# Side-chain replacements in a nanobody directed at a copper chaperone

An exposed protein strand poses a mixed chemical problem: its backbone offers hydrogen bonds, its charged side chains favor water, and its hydrophobic ones favor burial. The site examined here, on a copper chaperone from a Spirochaetaceae bacterium, combined a lysine- and arginine-rich strand with methionine, leucines and a nearby acidic loop.

Target sequence: MGLFAKKKSRMLLTVPEMSCGHCEAKIQTLLGALPQVKEVKADSKSKIATLTLEQDAEPSLESISEALSGSGYSAQPKA

Starting nanobody: QVQLQESGGGLVQPGGSLRLSCAASGTISSINRMGWYRQAPGKERELVASIKLTGIQIYAESVEGRFTISRDNVKNTLYLQMNSLKPEDTAMYYCRDDDTESWGQGTQVTVSS

Computed backbone of the complex, before any changes:
């Protein structure tokens, strides 16, 4: 069926200020509110936020920064 | 203008793991998009996974959760970690620089008991 796209998209971000489990929940809430983001998994040990995206979505780094604006967290692309 | 060399393929049992590498050289000052593709006998070459400098990763649904793409921008090397391998993953695997449309020569992955 055409609704079952053959591809899955993610965006991996490093969040250096994510230091504990409390930070994980806040980052998941802030980034999860972005359009075209289905789910956010934040891991304070690795300091990586993984965003599961809607099909063909490519959120800009600007929109990521705006979502985190004023929170004390910053995000950079993970290589 | 970009030269790509894959390595890490081989013969592995179902359920096993392999890690593919793709070394990039030549005119590589700013490669934005790279990907892994595969071609099984009698089939067309298909995307397996790609990664952008923005951190966006794309996976074929058949490999999602089992394969992980990554890149080392210091070494200019693209990786594909392949876990939980199945016979259907048997193919020649190619590295590609999407910006220059350059291909490597490929590395064979064979999953067989």
């Amino acid at each position: 069926m055409g609704l079952f796209a053959k591809k899955k998209s993610r965006m991996l971000l490093t969040v250096p200020e994510m230091s504990c489990g409390h930070c994980e929940a806040k980052i998941q809430t802030l980034l999860g509110a972005l359009p075209q983001v289905k789910e956010v998994k934040a891991d304070s040990k690795s300091k990586i936020a993984t965003l599961t995206l809607e099909q063909d979505a490519e959120p800009s780094l600007e929109s990521i920064s705006e979502a985190l604006s004023g929170s004390g967290y910053s995000a950079q692309p993970k290589a | 203008q970009v030269q790509l060399q894959e390595s890490g393929g081989g013969l592995v049992q179902p359920g096993g793991s392999l890690r593919l590498s793709c070394a990039a050289s030549g005119t590589i000052s700013s490669i934005n998009r790279m990907g892994w593709y595969r071609q099984a006998p009698g089939k067309e070459r298909e995307l397996v996974a790609s990664i952008k400098l923005t951190g966006i990763q794309i996976y074929a649904e058949s490999v999602e959760g089992r394969f992980t793409i990554s890149r080392d921008n210091v070494k200019n090397t693209l990786y594909l970690q392949m876990n939980s391998l199945k016979p259907e993953d048997t193919a020649m695997y190619y590295c590609r620089d999407d910006d220059t449309e350059s291909w490597g020569q490929g590395t064979q992955v064979t999953v067989s008991s």

Both chains are numbered sequentially, without antibody conventions. All structures were modelled, and every statement about binding is a prediction drawn from them, not a measurement.

Initially, the binder's second hypervariable loop, CDR2, lay along that strand, with Gly55, Gln57 and Tyr59 forming backbone hydrogen bonds to target Leu12, Arg10 and Lys8, respectively. A script chose the replacements, all in the binder, and each variant was compared with the incumbent, the best design up to that point.

## Leucine 53 to glycine, threonine 54 to glutamate, isoleucine 56 to glutamate, tyrosine 59 to leucine

Binder Leu53 grazed target Pro77, Thr54 lightly touched target Met11, Leu13, Leu61 and Pro77, Ile56 rested against target Met11 and Glu58, and Tyr59 paired with the strand. The variant was predicted to bind far less strongly than the incumbent, and no reliable complex emerged. The new carboxylates may have suited neither the hydrophobic surface nor target Glu58.

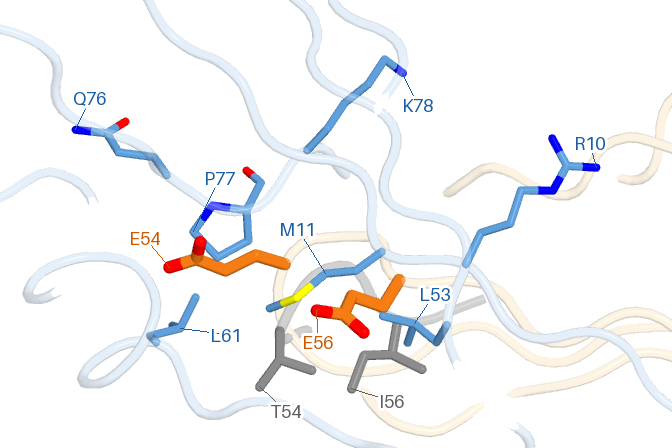
Isoleucine 56 to glutamate and threonine 54 to glutamate, overlaid on the earlier pose near target Met11, Leu61 and Pro77, with old side chains gray, new ones orange and target residues blue. In every panel, a dashed line is a polar contact in that particular model; the text counts only contacts that most of the models share.

## Threonine 54 to serine

This replacement removed a methyl group from binder Thr54, which brushed the hydrophobic patch around target Met11. Predicted binding worsened, and the binder's placement became uncertain. Even that light contact may have helped seat the loop.

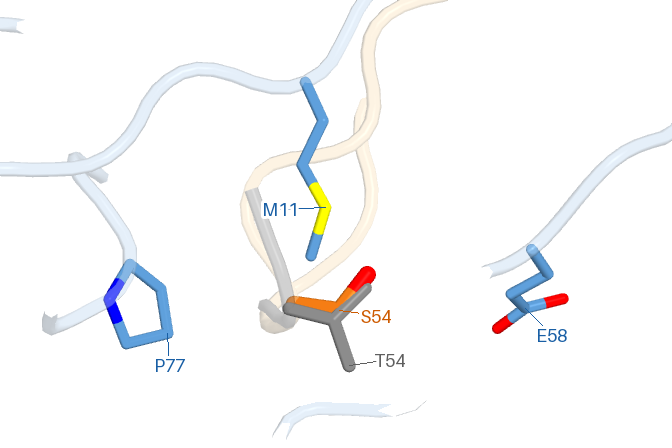
Threonine 54 to serine, with target Met11, Glu58 and Pro77.

## Threonine 54 to serine, isoleucine 56 to glycine, isoleucine 58 to valine, tyrosine 59 to leucine

Binder Thr54 and Ile56 bordered target Met11, Ile58 lay against target Lys7, and Tyr59 bonded to the backbone of target Lys8. With these replacements, computed affinity fell steeply, leaving no dependable pose. Every side chain had shrunk, so lost packing was a plausible cause.

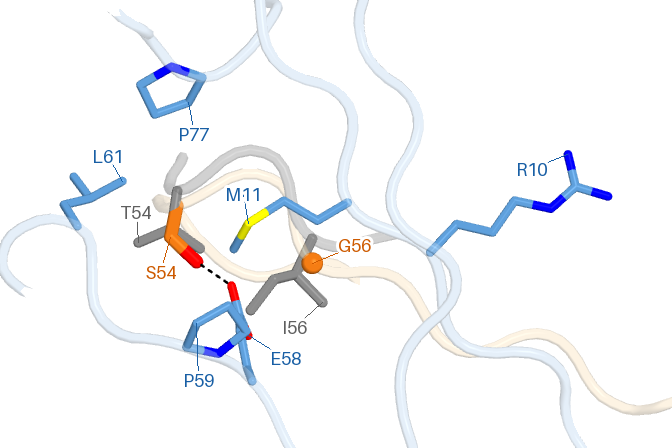
Isoleucine 56 to glycine and threonine 54 to serine, with target Met11, Glu58 and Leu61.

## Glycine 55 to asparagine, isoleucine 56 to asparagine, isoleucine 58 to leucine, tyrosine 59 to leucine

Binder Gly55 and Tyr59 paired with the strand, while the isoleucines covered target Met11, Glu58 and Lys7. The variant was expected to bind much more weakly and could not be placed with confidence. Losing glycine's flexibility, or putting an amide against methionine, could have contributed.

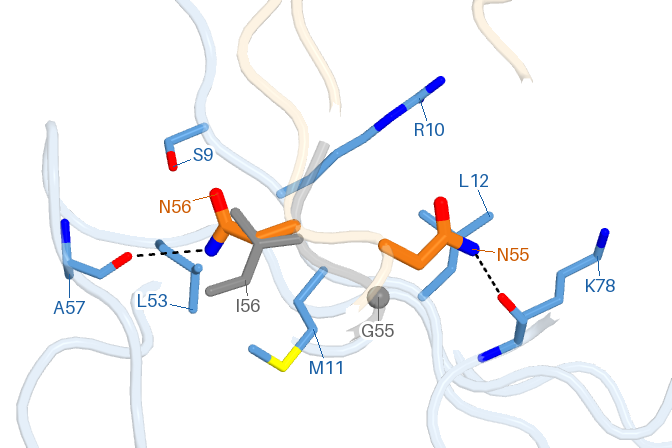
Isoleucine 56 to asparagine and glycine 55 to asparagine, with target Arg10, Met11 and Leu12.

## Isoleucine 58 to threonine

Binder Ile58 offered only a hydrocarbon surface to target Lys7. With threonine there, predicted binding improved greatly, and this variant became the incumbent.

Thr58 kept the Lys7 packing and added a hydrogen bond to target Ser9. Target Arg10 also gained a hydrogen bond from binder Gln57 while losing its salt bridge to binder Glu64. Threonine probably suited this spot because it retained a compact, branched shape while supplying a hydroxyl within reach of a polar partner.

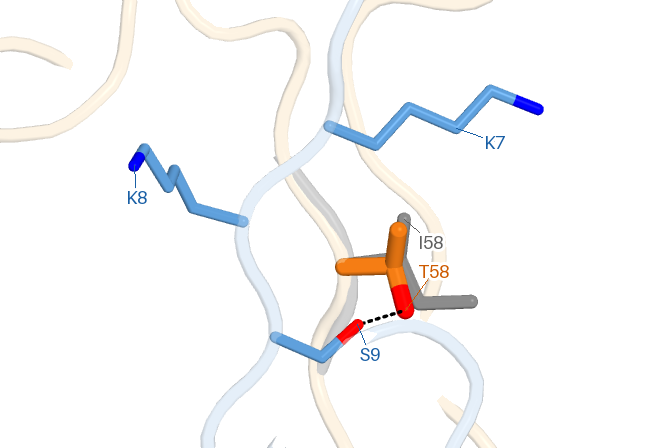
Isoleucine 58 to threonine, with target Lys7, Lys8 and Ser9.

## Tyrosine 59 to asparagine

In the incumbent, binder Tyr59 leaned on and hydrogen-bonded to target Arg10, besides pairing with target Lys8. On replacement with asparagine, modelled affinity was essentially preserved, and the incumbent stayed.

Asn59 kept only the backbone bond. Target Arg10 exchanged the added Gln57 hydrogen bond for its former salt bridge with binder Glu64, which may have compensated for the missing ring.

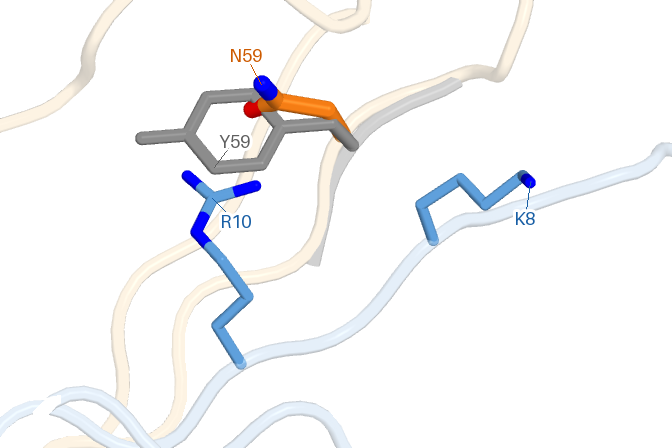
Tyrosine 59 to asparagine, with target Lys8 and Arg10.

## Asparagine 32 to aspartate, threonine 54 to asparagine, isoleucine 56 to valine, tyrosine 59 to alanine

Binder Asn32, in CDR1, had no persistent target contact. Thr54 now rested on target Leu61, Ile56 on target Met11, Leu53 and Glu58, and Tyr59 engaged target Lys8 and Arg10. The variant was predicted to bind more strongly and became the incumbent, with all its replacements carried forward.

Asn54 packed against target Met11 and Leu61 and hydrogen-bonded to target Glu58. Val56 retained the old contacts except target Leu53, Ala59 kept the backbone bond, and Asp32 remained unengaged. Binder Ile51 reached target Ala79, and target Arg10 again traded the added Gln57 bond for the Glu64 salt bridge. An amide plausibly suited the boundary between hydrophobic and acidic surfaces, but this comparison could not apportion credit.

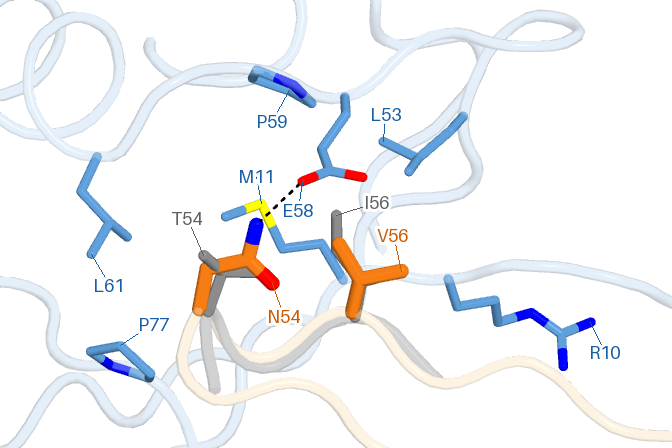
Isoleucine 56 to valine and threonine 54 to asparagine, with target Met11, Glu58 and Leu61.

## Valine 56 to tyrosine, glutamine 57 to phenylalanine, threonine 58 to glutamate, alanine 59 to aspartate

These consecutive binder residues tracked the target strand from Lys7 to Leu12, with Val56 also touching target Glu58. Predicted binding worsened sharply.

New contacts nevertheless formed: Tyr56 hydrogen-bonded to target Ser9, Phe57 lay against target Arg10, and binder Glu58 and Asp59 made salt bridges with target Lys7 and Arg10, respectively. However, binder Glu58 lost threonine's bond to Ser9 and approached the like-charged target Asp56. Repulsion and the cost of shedding water may have outweighed the gains.

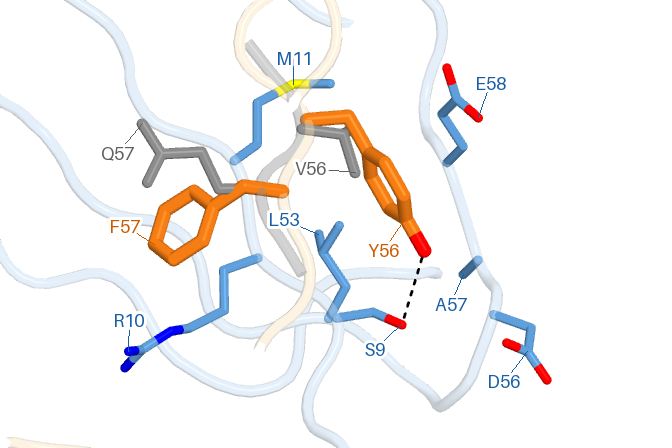
Valine 56 to tyrosine and glutamine 57 to phenylalanine, with target Ser9, Arg10 and Met11.

## Leucine 53 to isoleucine, glycine 55 to phenylalanine, valine 56 to arginine, threonine 58 to arginine

Binder Leu53 skimmed target Pro77, Gly55 paired with target Leu12, Val56 covered target Met11 and Glu58, and Thr58 met target Lys7 and Ser9. Here computed affinity dropped far below the incumbent's, with no credible pose. Added bulk and positive charge beside a basic strand were possible causes.

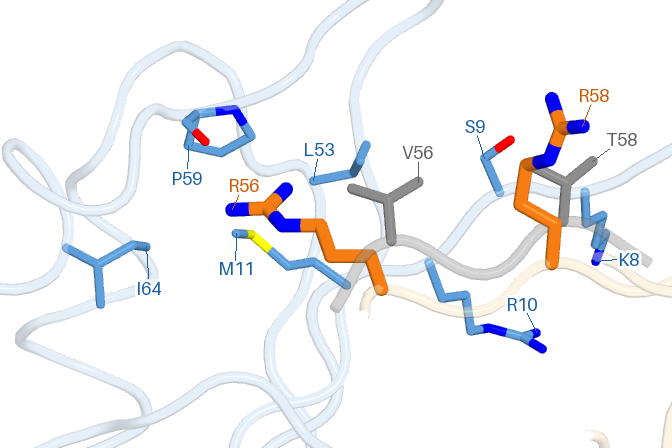
Threonine 58 to arginine and valine 56 to arginine, overlaid on the earlier pose near target Ser9, Arg10 and Met11.

## Lysine 52 to asparagine, leucine 53 to arginine, asparagine 54 to aspartate, alanine 59 to proline

Binder Lys52 formed a salt bridge with target Glu58, to which Asn54 also bonded; Leu53 grazed target Pro77, and Ala59 paired with target Lys8. The variant was expected to bind much less strongly, and its position was unresolved. Target Glu58 would have lost a positive partner and gained a negative neighbor, while proline lacks the backbone NH used in strand pairing.

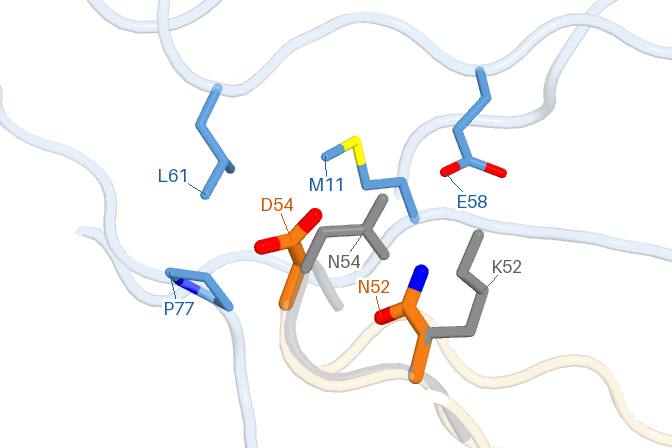
Asparagine 54 to aspartate and lysine 52 to asparagine, overlaid on the earlier pose near target Met11, Glu58 and Leu61.

## Asparagine 54 to serine, glutamine 57 to proline, threonine 58 to histidine, alanine 59 to tyrosine

Binder Asn54 and Thr58 hydrogen-bonded to target Glu58 and Ser9, respectively, while Gln57 and Ala59 paired with the strand. Modelled binding deteriorated greatly, and no trustworthy complex was obtained. Among several possible causes, proline could have interrupted the backbone pairing with target Arg10.

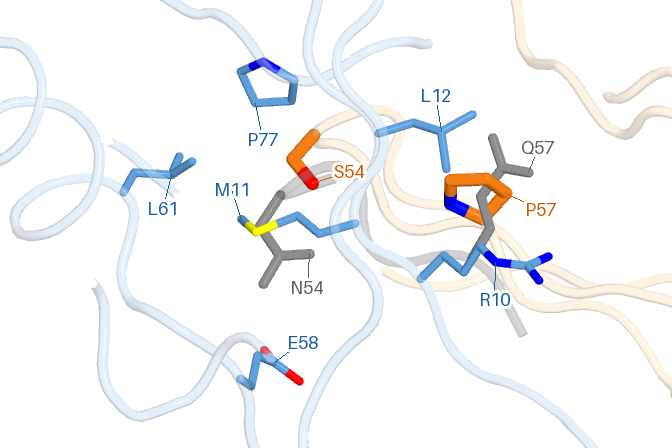
Asparagine 54 to serine and glutamine 57 to proline, overlaid on the earlier pose near target Arg10, Leu12 and Glu58.

## Isoleucine 51 to phenylalanine, leucine 53 to glycine, threonine 58 to isoleucine, alanine 59 to proline

Binder Ile51 and Leu53 touched target Ala79 and Pro77, while Thr58 and Ala59 held the Lys7 to Ser9 stretch of the target. With these replacements, predicted affinity fell heavily and the pose became indeterminate. Restoring isoleucine removed a favorable hydroxyl, and proline may have compounded the loss.

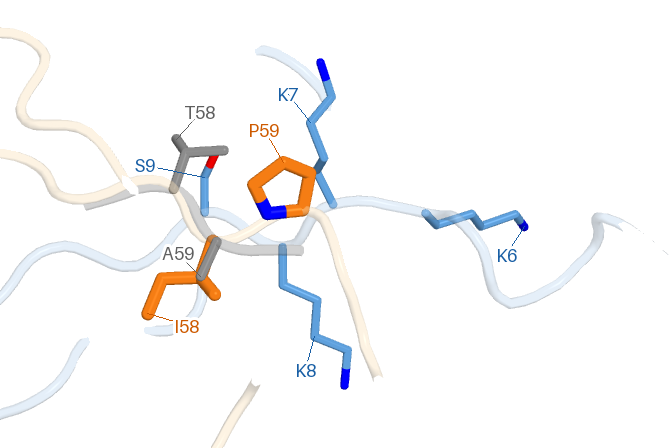
Threonine 58 to isoleucine and alanine 59 to proline, overlaid on the earlier pose near target Lys7, Lys8 and Ser9.

## Threonine 58 to tryptophan

Binder Thr58 rested on target Lys7 and bonded to target Ser9. The tryptophan variant was predicted to bind far more weakly. Trp58 still touched Lys7, but the Ser9 bond disappeared, as did the contact between binder Ile51 and target Ala79. The large ring apparently could not substitute for a well-placed hydroxyl.

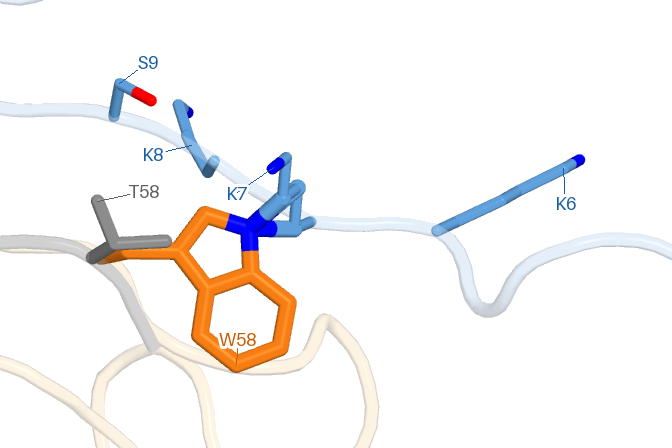
Threonine 58 to tryptophan, with target Lys7, Lys8 and Ser9.

## Asparagine 54 to lysine

Binder Asn54 lay against target Met11 and Leu61 and bonded to target Glu58. With lysine there, computed binding worsened markedly. Yet Lys54 kept the packing, formed a salt bridge with target Glu58 and hydrogen-bonded to the backbone of target Pro59. These contacts did not explain the decline, although confining a flexible, charged side chain can be costly.

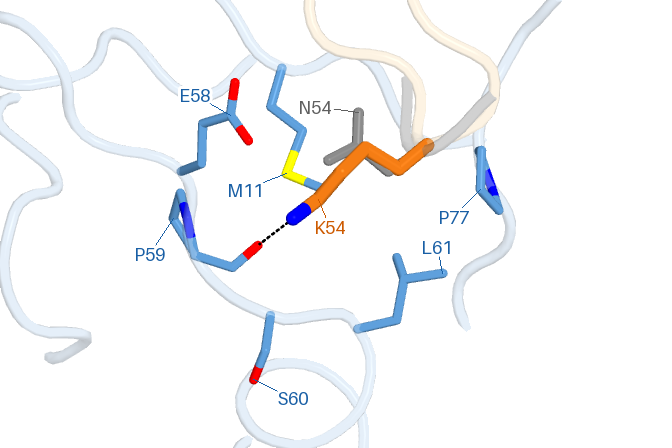
Asparagine 54 to lysine, with target Met11, Glu58, Pro59 and Leu61.

## Leucine 53 to isoleucine, asparagine 54 to valine, threonine 58 to tryptophan, alanine 59 to tyrosine

Binder Leu53 brushed target Pro77, while Asn54, Thr58 and Ala59 bonded to target Glu58, Ser9 and Lys8, respectively. Expected affinity dropped substantially, and no convincing pose remained. Trp58 had already been unfavorable alone, and valine could not reproduce asparagine's side-chain hydrogen bond.

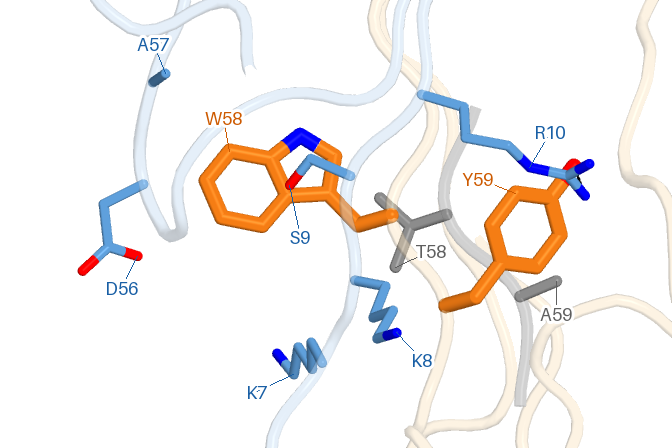
Threonine 58 to tryptophan and alanine 59 to tyrosine, with target Lys7, Ser9 and Arg10.

## Alanine 59 to tyrosine

Binder Ala59 engaged target Lys8 through its backbone alone. With the original tyrosine restored, the variant was predicted to bind less strongly.

Tyr59 regained its packing and hydrogen bond with target Arg10, and the added Gln57 bond returned. However, binder Glu64 lost its salt bridge to Arg10, and binder Ile51 left target Ala79. This reversal isolated a benefit of alanine in this background, perhaps from leaving room for those contacts, although asparagine had earlier restored the salt bridge without a net gain.

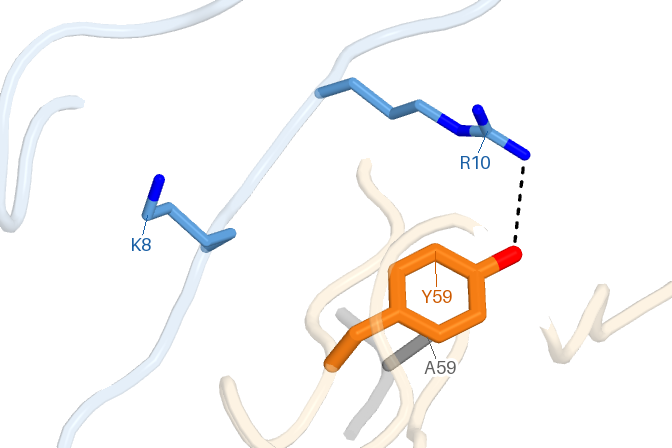
Alanine 59 to tyrosine, with target Lys8 and Arg10.

## Threonine 58 to tyrosine

Tyrosine retained a hydroxyl where binder Thr58 met target Lys7 and Ser9, but carried it on a long aromatic side chain. Predicted binding worsened greatly. Tyr58 lay against Ser9 without bonding to it and left Lys7, while binder Glu61 lost its packing against target Lys8. The hydroxyl's position therefore seemed to matter more than its mere presence.

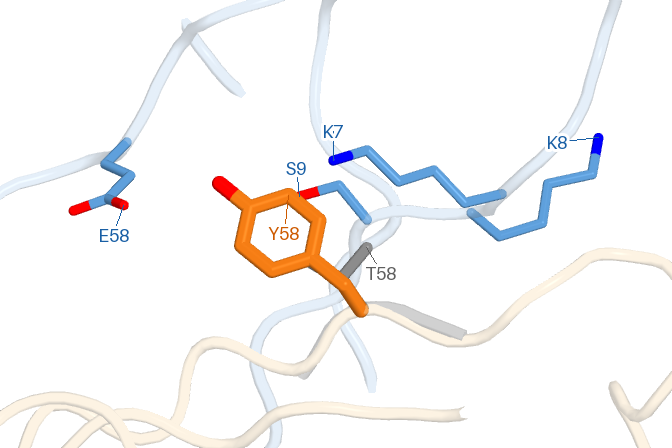
Threonine 58 to tyrosine, with target Lys7, Lys8 and Ser9.

## What the predictions favor at this site

The best design combined isoleucine 58 to threonine with asparagine 32 to aspartate, threonine 54 to asparagine, isoleucine 56 to valine and tyrosine 59 to alanine. Its interface was modelled with confidence, and its predicted binding far exceeded that of the starting nanobody.

Final sequence: QVQLQESGGGLVQPGGSLRLSCAASGTISSIDRMGWYRQAPGKERELVASIKLNGVQTAAESVEGRFTISRDNVKNTLYLQMNSLKPEDTAMYYCRDDDTESWGQGTQVTVSS

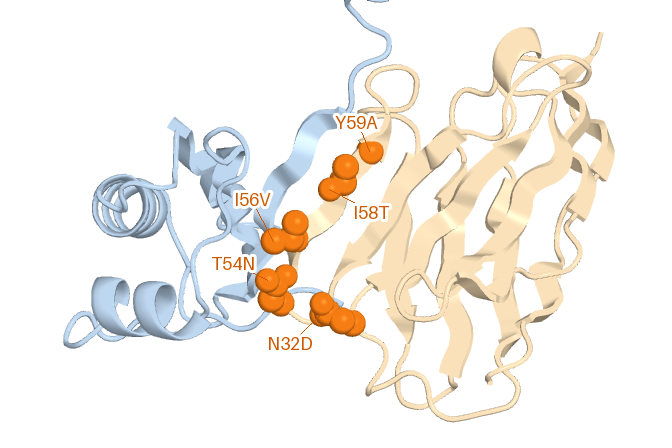
The final complex, with the target pale blue, the binder pale orange and side chains differing from the start as orange spheres.

The predictions favored a CDR2 paired with the target strand through the backbones of binder positions 55, 57 and 59. Around it, framework Leu47 met target Lys7, Glu61 met target Lys6 and Lys8, and Glu64 paired with target Arg10, while binder Ile51 and Arg71 touched target Ala79.

The clearest preference was at binder position 58, for a small, branched side chain able to pack against target Lys7 and hydrogen-bond to target Ser9. Position 59 needed little beyond its backbone, and alanine outperformed tyrosine. The best design also placed a neutral amide at 54, a compact hydrophobic residue at 56 against target Met11, and Lys52 opposite target Glu58, although their separate contributions were not established.

The predictions argued against aromatic residues at binder position 58 and against serine or lysine at 54. Less certainly, since these were tested only in combination, they disfavored replacing Gly55, introducing proline at 57 or 59, and placing carboxylates near target Asp56 or Glu58. Overall, they favored compact side chains with well-placed polar groups over added bulk or charge.